# A minibinder against Sorangium cellulosum acylphosphatase

The starting design was a helical, 66-residue minibinder modelled against acylphosphatase from Sorangium cellulosum. All structures and effects on binding described here are predictions and may be mistaken.

Target sequence: MGLKQVQLFVRGRVQGVFFRASTQREAKRLGLTGWVKNRSDGSVEVLAEGEEDELKELIAWANRGPSAARVERVDVRWRGFSGDFFDFRITD

Starting design: QPLAETPEFREMLEEMLGEPLAGVPGRPTNRELAEAAEAFLELTDEGDDLDRANMRAAVAYLRSQQ

Predicted starting complex, target first:
């Protein structure tokens, strides 16, 4: 019923600290689909779909990241559910 | 900044391994952390080239501090 899509841009010391691997693990735990990638500007980009409550949990997690990360900012863009994703993958 | 100098490195490693670094209450030694990080690199393909290079650098740093 509450299926949504969210796009995140995570800034800080967020590459080289297993952010993408940790995001995939967290998203799978929450039953979310989509992808995560490193951007050339040093940020991590996440696109996630699923239940709104679980997406909010992913956003809360992304504001901390894996323990070695230093997250300075997460830009959040909510969008409509697409239904285009069936797993949660790391991409480039 | 080397990954091993991050105060939260042990915590990150436990998160990625899915279990606490058992056997030493409180604080694992640098050797124990290096061994756990090496095991992670050997037992998994997790992480991109940068992640894994930083983990290897962390192992080298920890072993140099013994």
């Amino acid at each position: 019923m509450g299926l949504k899509q969210v796009q995140l841009f995570v800034r800080g010391r967020v590459q080289g600290v297993f952010f993408r691997a940790s995001t995939q693990r967290e998203a799978k735990r929450l039953g979310l689909t989509g992808w995560v990638k490193n951007r050339s500007d040093g940020s991590v980009e996440v696109l996630a779909e699923g239940e709104e409550d679980e997406l909010k949990e992913l956003i809360a997690w992304a504001n901390r990241g894996p323990s070695a990360a230093r997250v300075e900012r997460v830009d959040v863009r909510w969008r409509g559910f697409s239904g285009d994703f069936f797993d949660f993958r790391i991409t480039d | 900044q080397p990954l091993a100098e991050t105060p939260e490195f042990r915590e990150m490693l436990e998160e990625m391994l899915g279990e606490p670094l058992a056997g030493v209450p409180g604080r694992p030694t640098n050797r124990e952390l290096a061994e756990a990080a090496e095991a992670f690199l050997e037992l998994t393909d997790e992480g991109d080239d940068l992640d894994r290079a930083n983990m290897r650098a962390a192992v080298a740093y920890l072993r140099s501090q013994q």

Binder Asp51 hydrogen-bonded to the backbone of the target loop Gly16, Val17 and Phe18, while binder Met12, Met16, Phe40 and Met55 gathered around that phenylalanine. Binder Glu46 and Asp48 formed salt bridges with target Arg25 and Arg20, respectively, and binder Glu15 reached target Ser67 in a second loop. Each variant was made from the parent, meaning the best design so far.

## The acidic contacts and their surroundings

The first variant changed glutamate 46 to aspartate and aspartate 51 to glutamate, and it scored below the parent. No reliable pose emerged. Both charges were conserved, so side-chain length probably mattered, whether in reaching target Arg25 or in fitting the target's Gly16 loop.

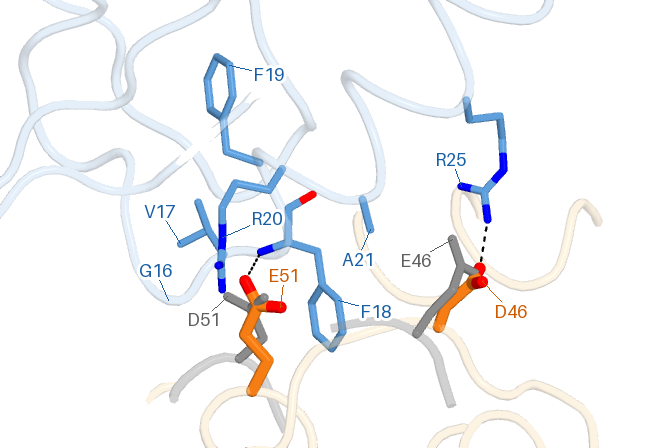
Aspartate 51 to glutamate and glutamate 46 to aspartate near target Gly16, Phe18 and Arg25, with old side chains gray, new ones orange and target residues blue. In every panel, a dashed line is a polar contact in that particular model; the description keeps to bonds found in a majority of the models.

Replacing methionine 16 and aspartate 48 with glutamate was computed to be unfavorable. The binder's placement became uncertain. A charge may have been poorly suited to target Phe18, where the methionine had rested, or the longer acid at 48 may have upset the bonds to target Arg20 and Asn38.

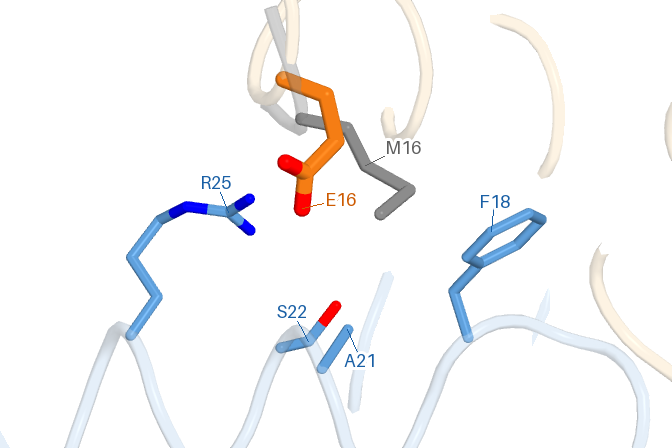
Methionine 16 to glutamate, overlaid on the parent's pose, near target Phe18 and Arg25.

Glutamate 15 to serine with aspartate 51 to threonine scored below the parent. Both acids had hydrogen-bonded to target loops, at Ser67 and at Gly16 through Phe18. Short, neutral hydroxyl side chains plausibly could not stand in for them, though there was no dependable pose to check.

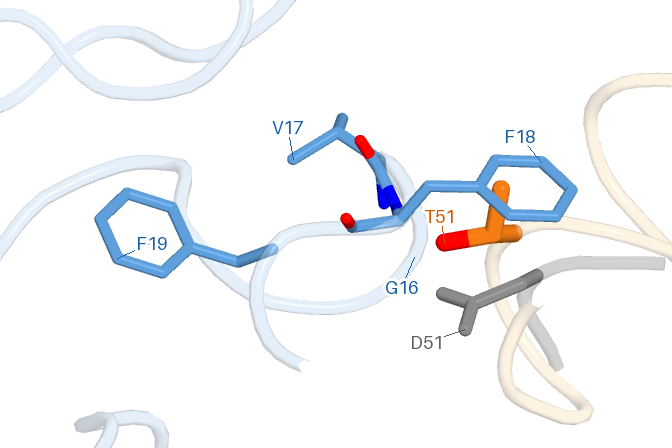
Aspartate 51 to threonine, overlaid on the parent's pose, beside target Gly16 through Phe19.

Leucine 43 to glutamine with threonine 44 to serine was computed to be favorable. Neither position touched the target consistently before or after, so the contacts did not explain the gain. This variant became the parent.

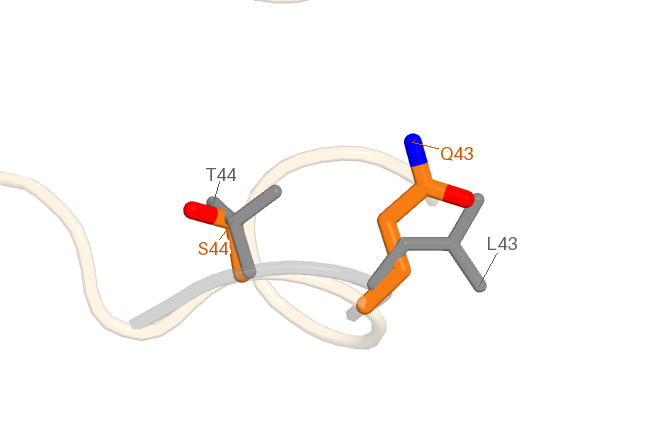
Leucine 43 to glutamine and threonine 44 to serine, with no target residue near enough to draw.

Changing threonine 6 to isoleucine and aspartate 51 to leucine gave a variant that scored far below the parent. It could not be placed reliably. Hydrocarbon side chains cannot reproduce the hydrogen bonds from binder Thr6 to target Arg13 or from binder Asp51 to the target backbone, and either loss could have contributed.

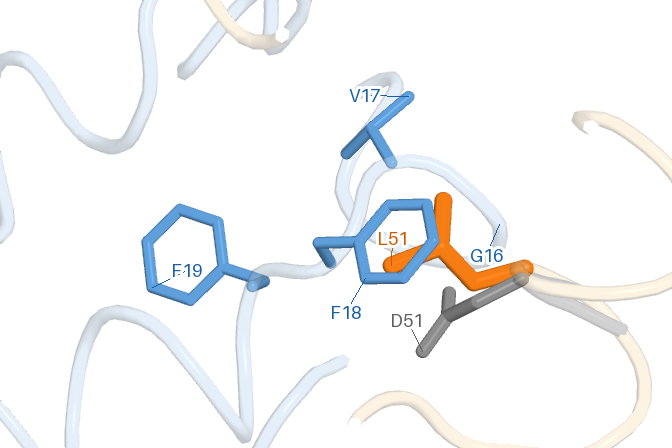
Aspartate 51 to leucine, overlaid on the parent's pose, beside target Gly16 through Phe19.

Glutamate 46 to tyrosine with leucine 50 to tryptophan was computed to be strongly unfavorable. The pose was unresolved. Tyrosine lacked the charge that had paired with target Arg25, and tryptophan may have been too bulky for the leucine's place against target Gly16.

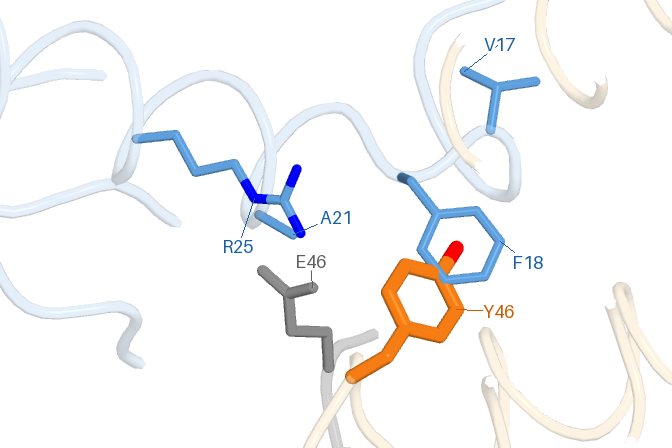
Glutamate 46 to tyrosine, overlaid on the parent's pose, near target Phe18, Ala21 and Arg25.

## Around target Phe18 and Arg25

The next variant combined glutamate 15 to glutamine, glutamate 46 to proline and methionine 55 to arginine, and scored far below the parent. It removed the acids facing target Ser67 and Arg25 and put a charge where methionine had met target Phe18. With three replacements and no trustworthy pose, the cause could not be assigned.

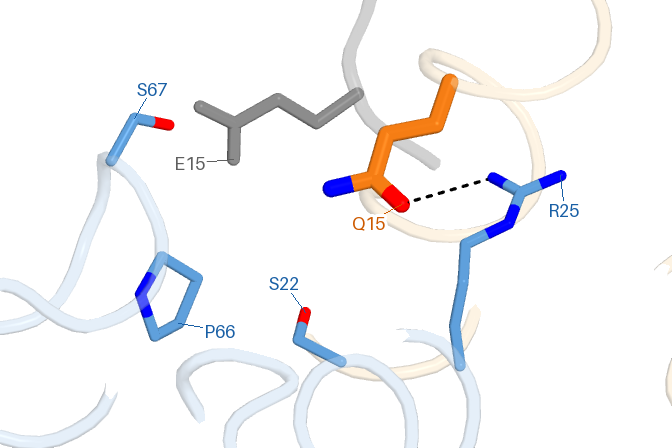
Glutamate 15 to glutamine near target Arg25, Pro66 and Ser67.

Glutamate 14 to tyrosine, methionine 16 to leucine and glycine 18 to proline together scored far above the parent. Binder Leu16 kept the methionine's packing against target Phe18 and its backbone hydrogen bond to target Arg25, while binder positions 14 and 18 still made no lasting contact.

Elsewhere, binder Leu3, Phe9 and Met12 gained packing against target Arg13, Ala68 and Pro66, respectively. Binder Thr6 and Glu8 lost theirs against target Ala68 and Ser67, and binder Glu15 lost a backbone hydrogen bond to target Arg25. The less flexible leucine and proline may have settled the first helix differently, but no replacement was tested alone. All three were carried forward.

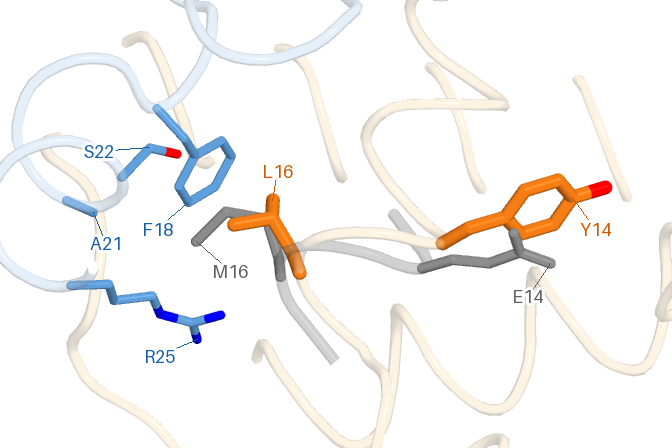
Methionine 16 to leucine and glutamate 14 to tyrosine, with target Phe18, Ser22 and Arg25.

Glutamate 46 to lysine with glycine 47 to phenylalanine was computed to be unfavorable. The salt bridge to target Arg25 gave way to a hydrogen bond from the lysine's backbone to target Arg20, and binder Phe47 and Leu41 gained packing against target Phe18. The added packing apparently did not repay the charge reversal.

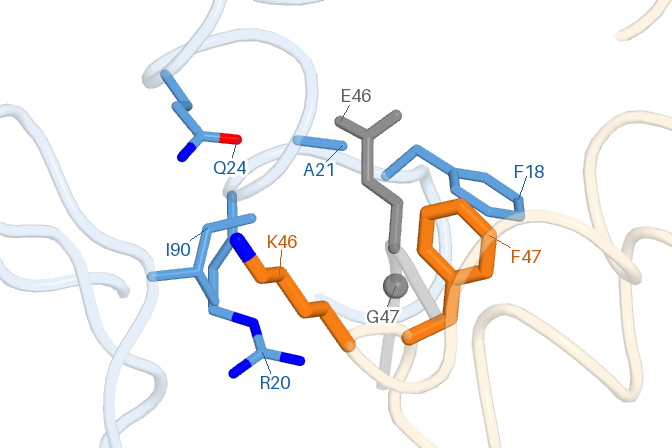
Glutamate 46 to lysine and glycine 47 to phenylalanine near target Phe18 and Arg20, with the parent overlaid on the new pose.

With glutamate 46 changed to glutamine and aspartate 48 to leucine, the design scored far below the parent. Both positions let go of the target, giving up their links to its Arg25, Arg20 and Asn38. Binder Asp51 picked up a salt bridge with target Arg20, which seemed a poor substitute.

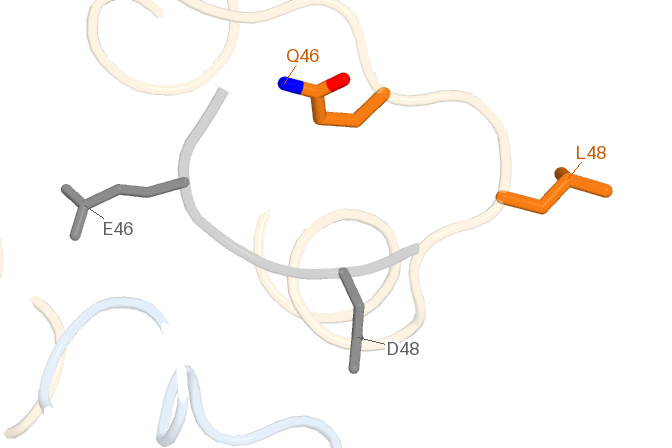
Aspartate 48 to leucine and glutamate 46 to glutamine, with the parent overlaid on the new pose and no target residue within drawing range.

Glutamate 8 to phenylalanine, phenylalanine 9 to tryptophan and phenylalanine 40 to isoleucine were jointly computed to be strongly unfavorable. No clear binding arrangement remained. Larger rings might have crowded target Ser67 and Ala68, or isoleucine might have failed to replace the aromatic contact with target Phe18.

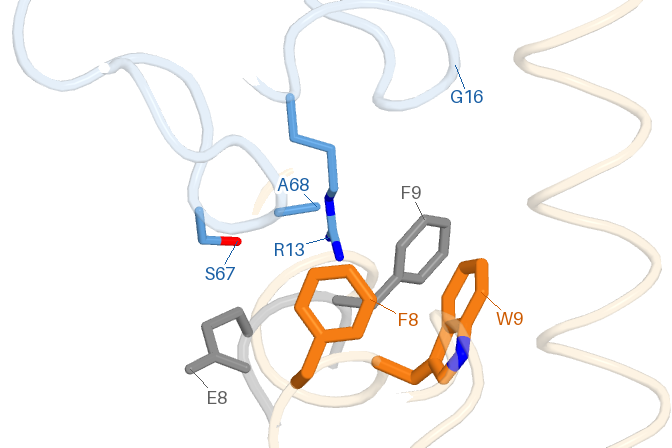
Glutamate 8 to phenylalanine and phenylalanine 9 to tryptophan near target Arg13, Ser67 and Ala68.

Returning leucine 16 to methionine while changing glutamate 46 to alanine scored below the parent. The methionine still lay against target Phe18, but the backbone hydrogen bond to target Arg25 was gone, and alanine could not form the salt bridge. Losing both links to that arginine was a likely cost, along with lost packing by binder Met12 and Glu15.

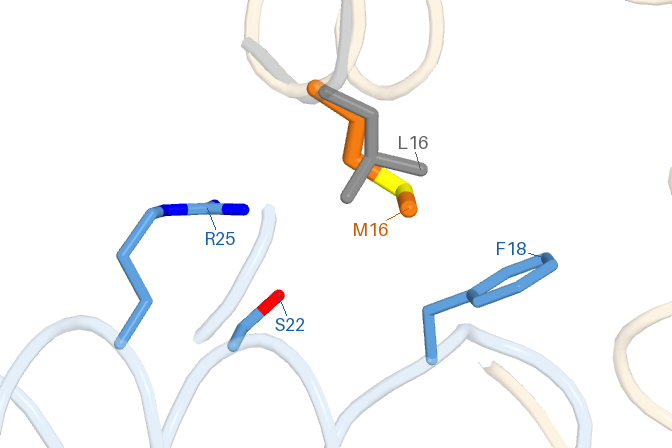
Leucine 16 to methionine near target Phe18, Ser22 and Arg25.

Glutamate 11 to glutamine with methionine 55 to arginine was computed to be strongly unfavorable. The variant had no reliable placement. Binder Glu11 had only grazed target Ser67, so the arginine beside target Phe18 was the likelier cause, although it was never tried alone.

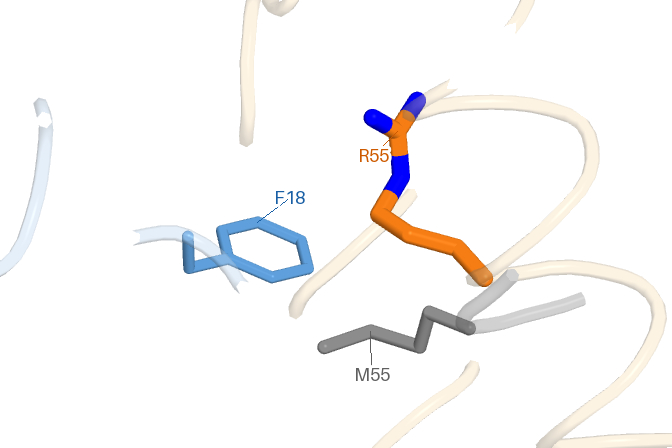
Methionine 55 to arginine, overlaid on the parent's pose, beside target Phe18.

## The rim of the interface and its surroundings

Glutamate 46 to histidine with leucine 50 to valine scored far below the parent. Valine maintained contact with target Gly16, whereas histidine lost the salt bridge to target Arg25 and merely brushed target Phe18. This again suggested a need for the acid, without clearing the valine.

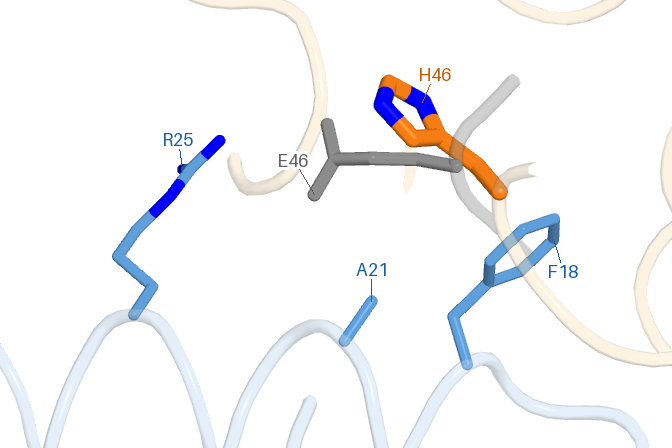
Glutamate 46 to histidine near target Phe18, Ala21 and Arg25.

Glycine 23 to arginine with valine 59 to isoleucine was computed to be favorable, and both were kept. The contacts offered no explanation, since neither position engaged the target steadily in either design. Both new residues generally suit helices better than the old ones, so an effect on the binder's own fold was possible.

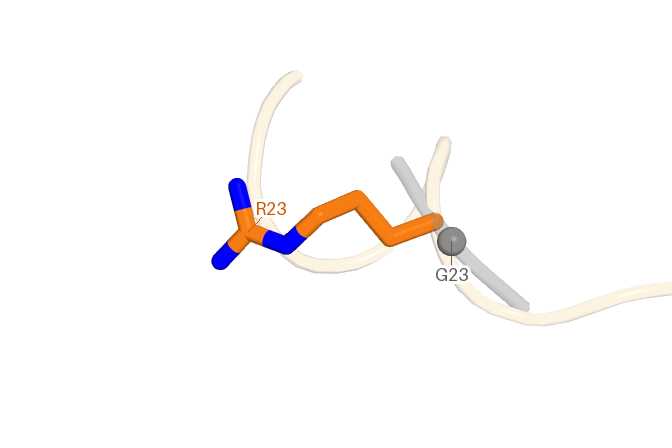
Glycine 23 to arginine, with no target residue near enough to draw.

Glutamate 15 to aspartate with leucine 50 to phenylalanine scored far below the parent. The shorter acid lost its hydrogen bonds to the side chain and backbone of target Ser67, while phenylalanine lay against target Gln15 as well as Gly16. Insufficient reach at binder position 15 was the simplest reading, though the larger ring may also have carried a cost.

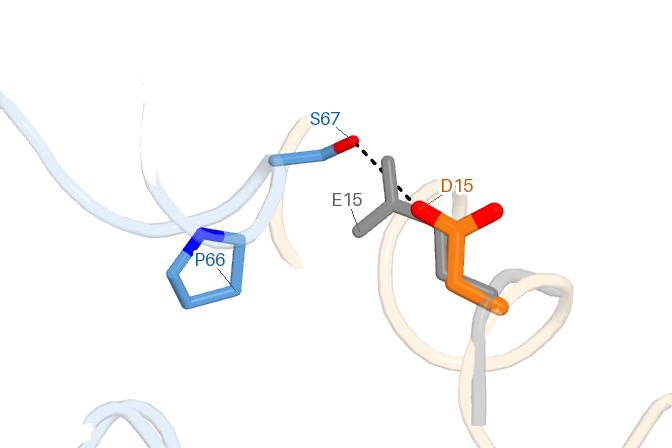
Glutamate 15 to aspartate near target Pro66 and Ser67.

## The whole interface

The best design carried Tyr14, Leu16, Pro18, Arg23, Gln43, Ser44 and Ile59. It scored far above the starting design, and its interface was predicted with confidence.

Final design: QPLAETPEFREMLYELLPEPLARVPGRPTNRELAEAAEAFLEQSDEGDDLDRANMRAAIAYLRSQQ

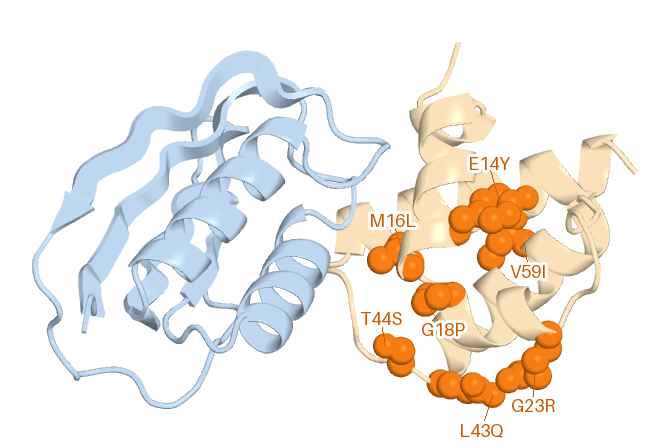
The final complex, with the target pale blue, the binder pale orange and side chains that differ from the start as orange spheres.

The predictions favored a hydrophobic cradle for target Phe18, built from binder Met12, Leu16, Phe40 and Met55, with binder Phe9 against target Ala68 and binder Leu50 against target Gly16. Around it they favored acids of particular lengths: binder Asp51 for the target backbone from Gly16 to Phe18, binder Asp48 for target Arg20 and Asn38, binder Glu46 for target Arg25, and binder Glu15 for target Ser67.

Because replacements always came in groups, these assignments remained inferences. The changes to avoid, by the same predictions, were resizing or neutralizing those acids, putting charge into the cradle, and adding large rings at binder positions 8, 9 or 50. Every computed gain left the interface acids intact, kept the cradle hydrophobic and changed mostly positions outside direct contact with the target.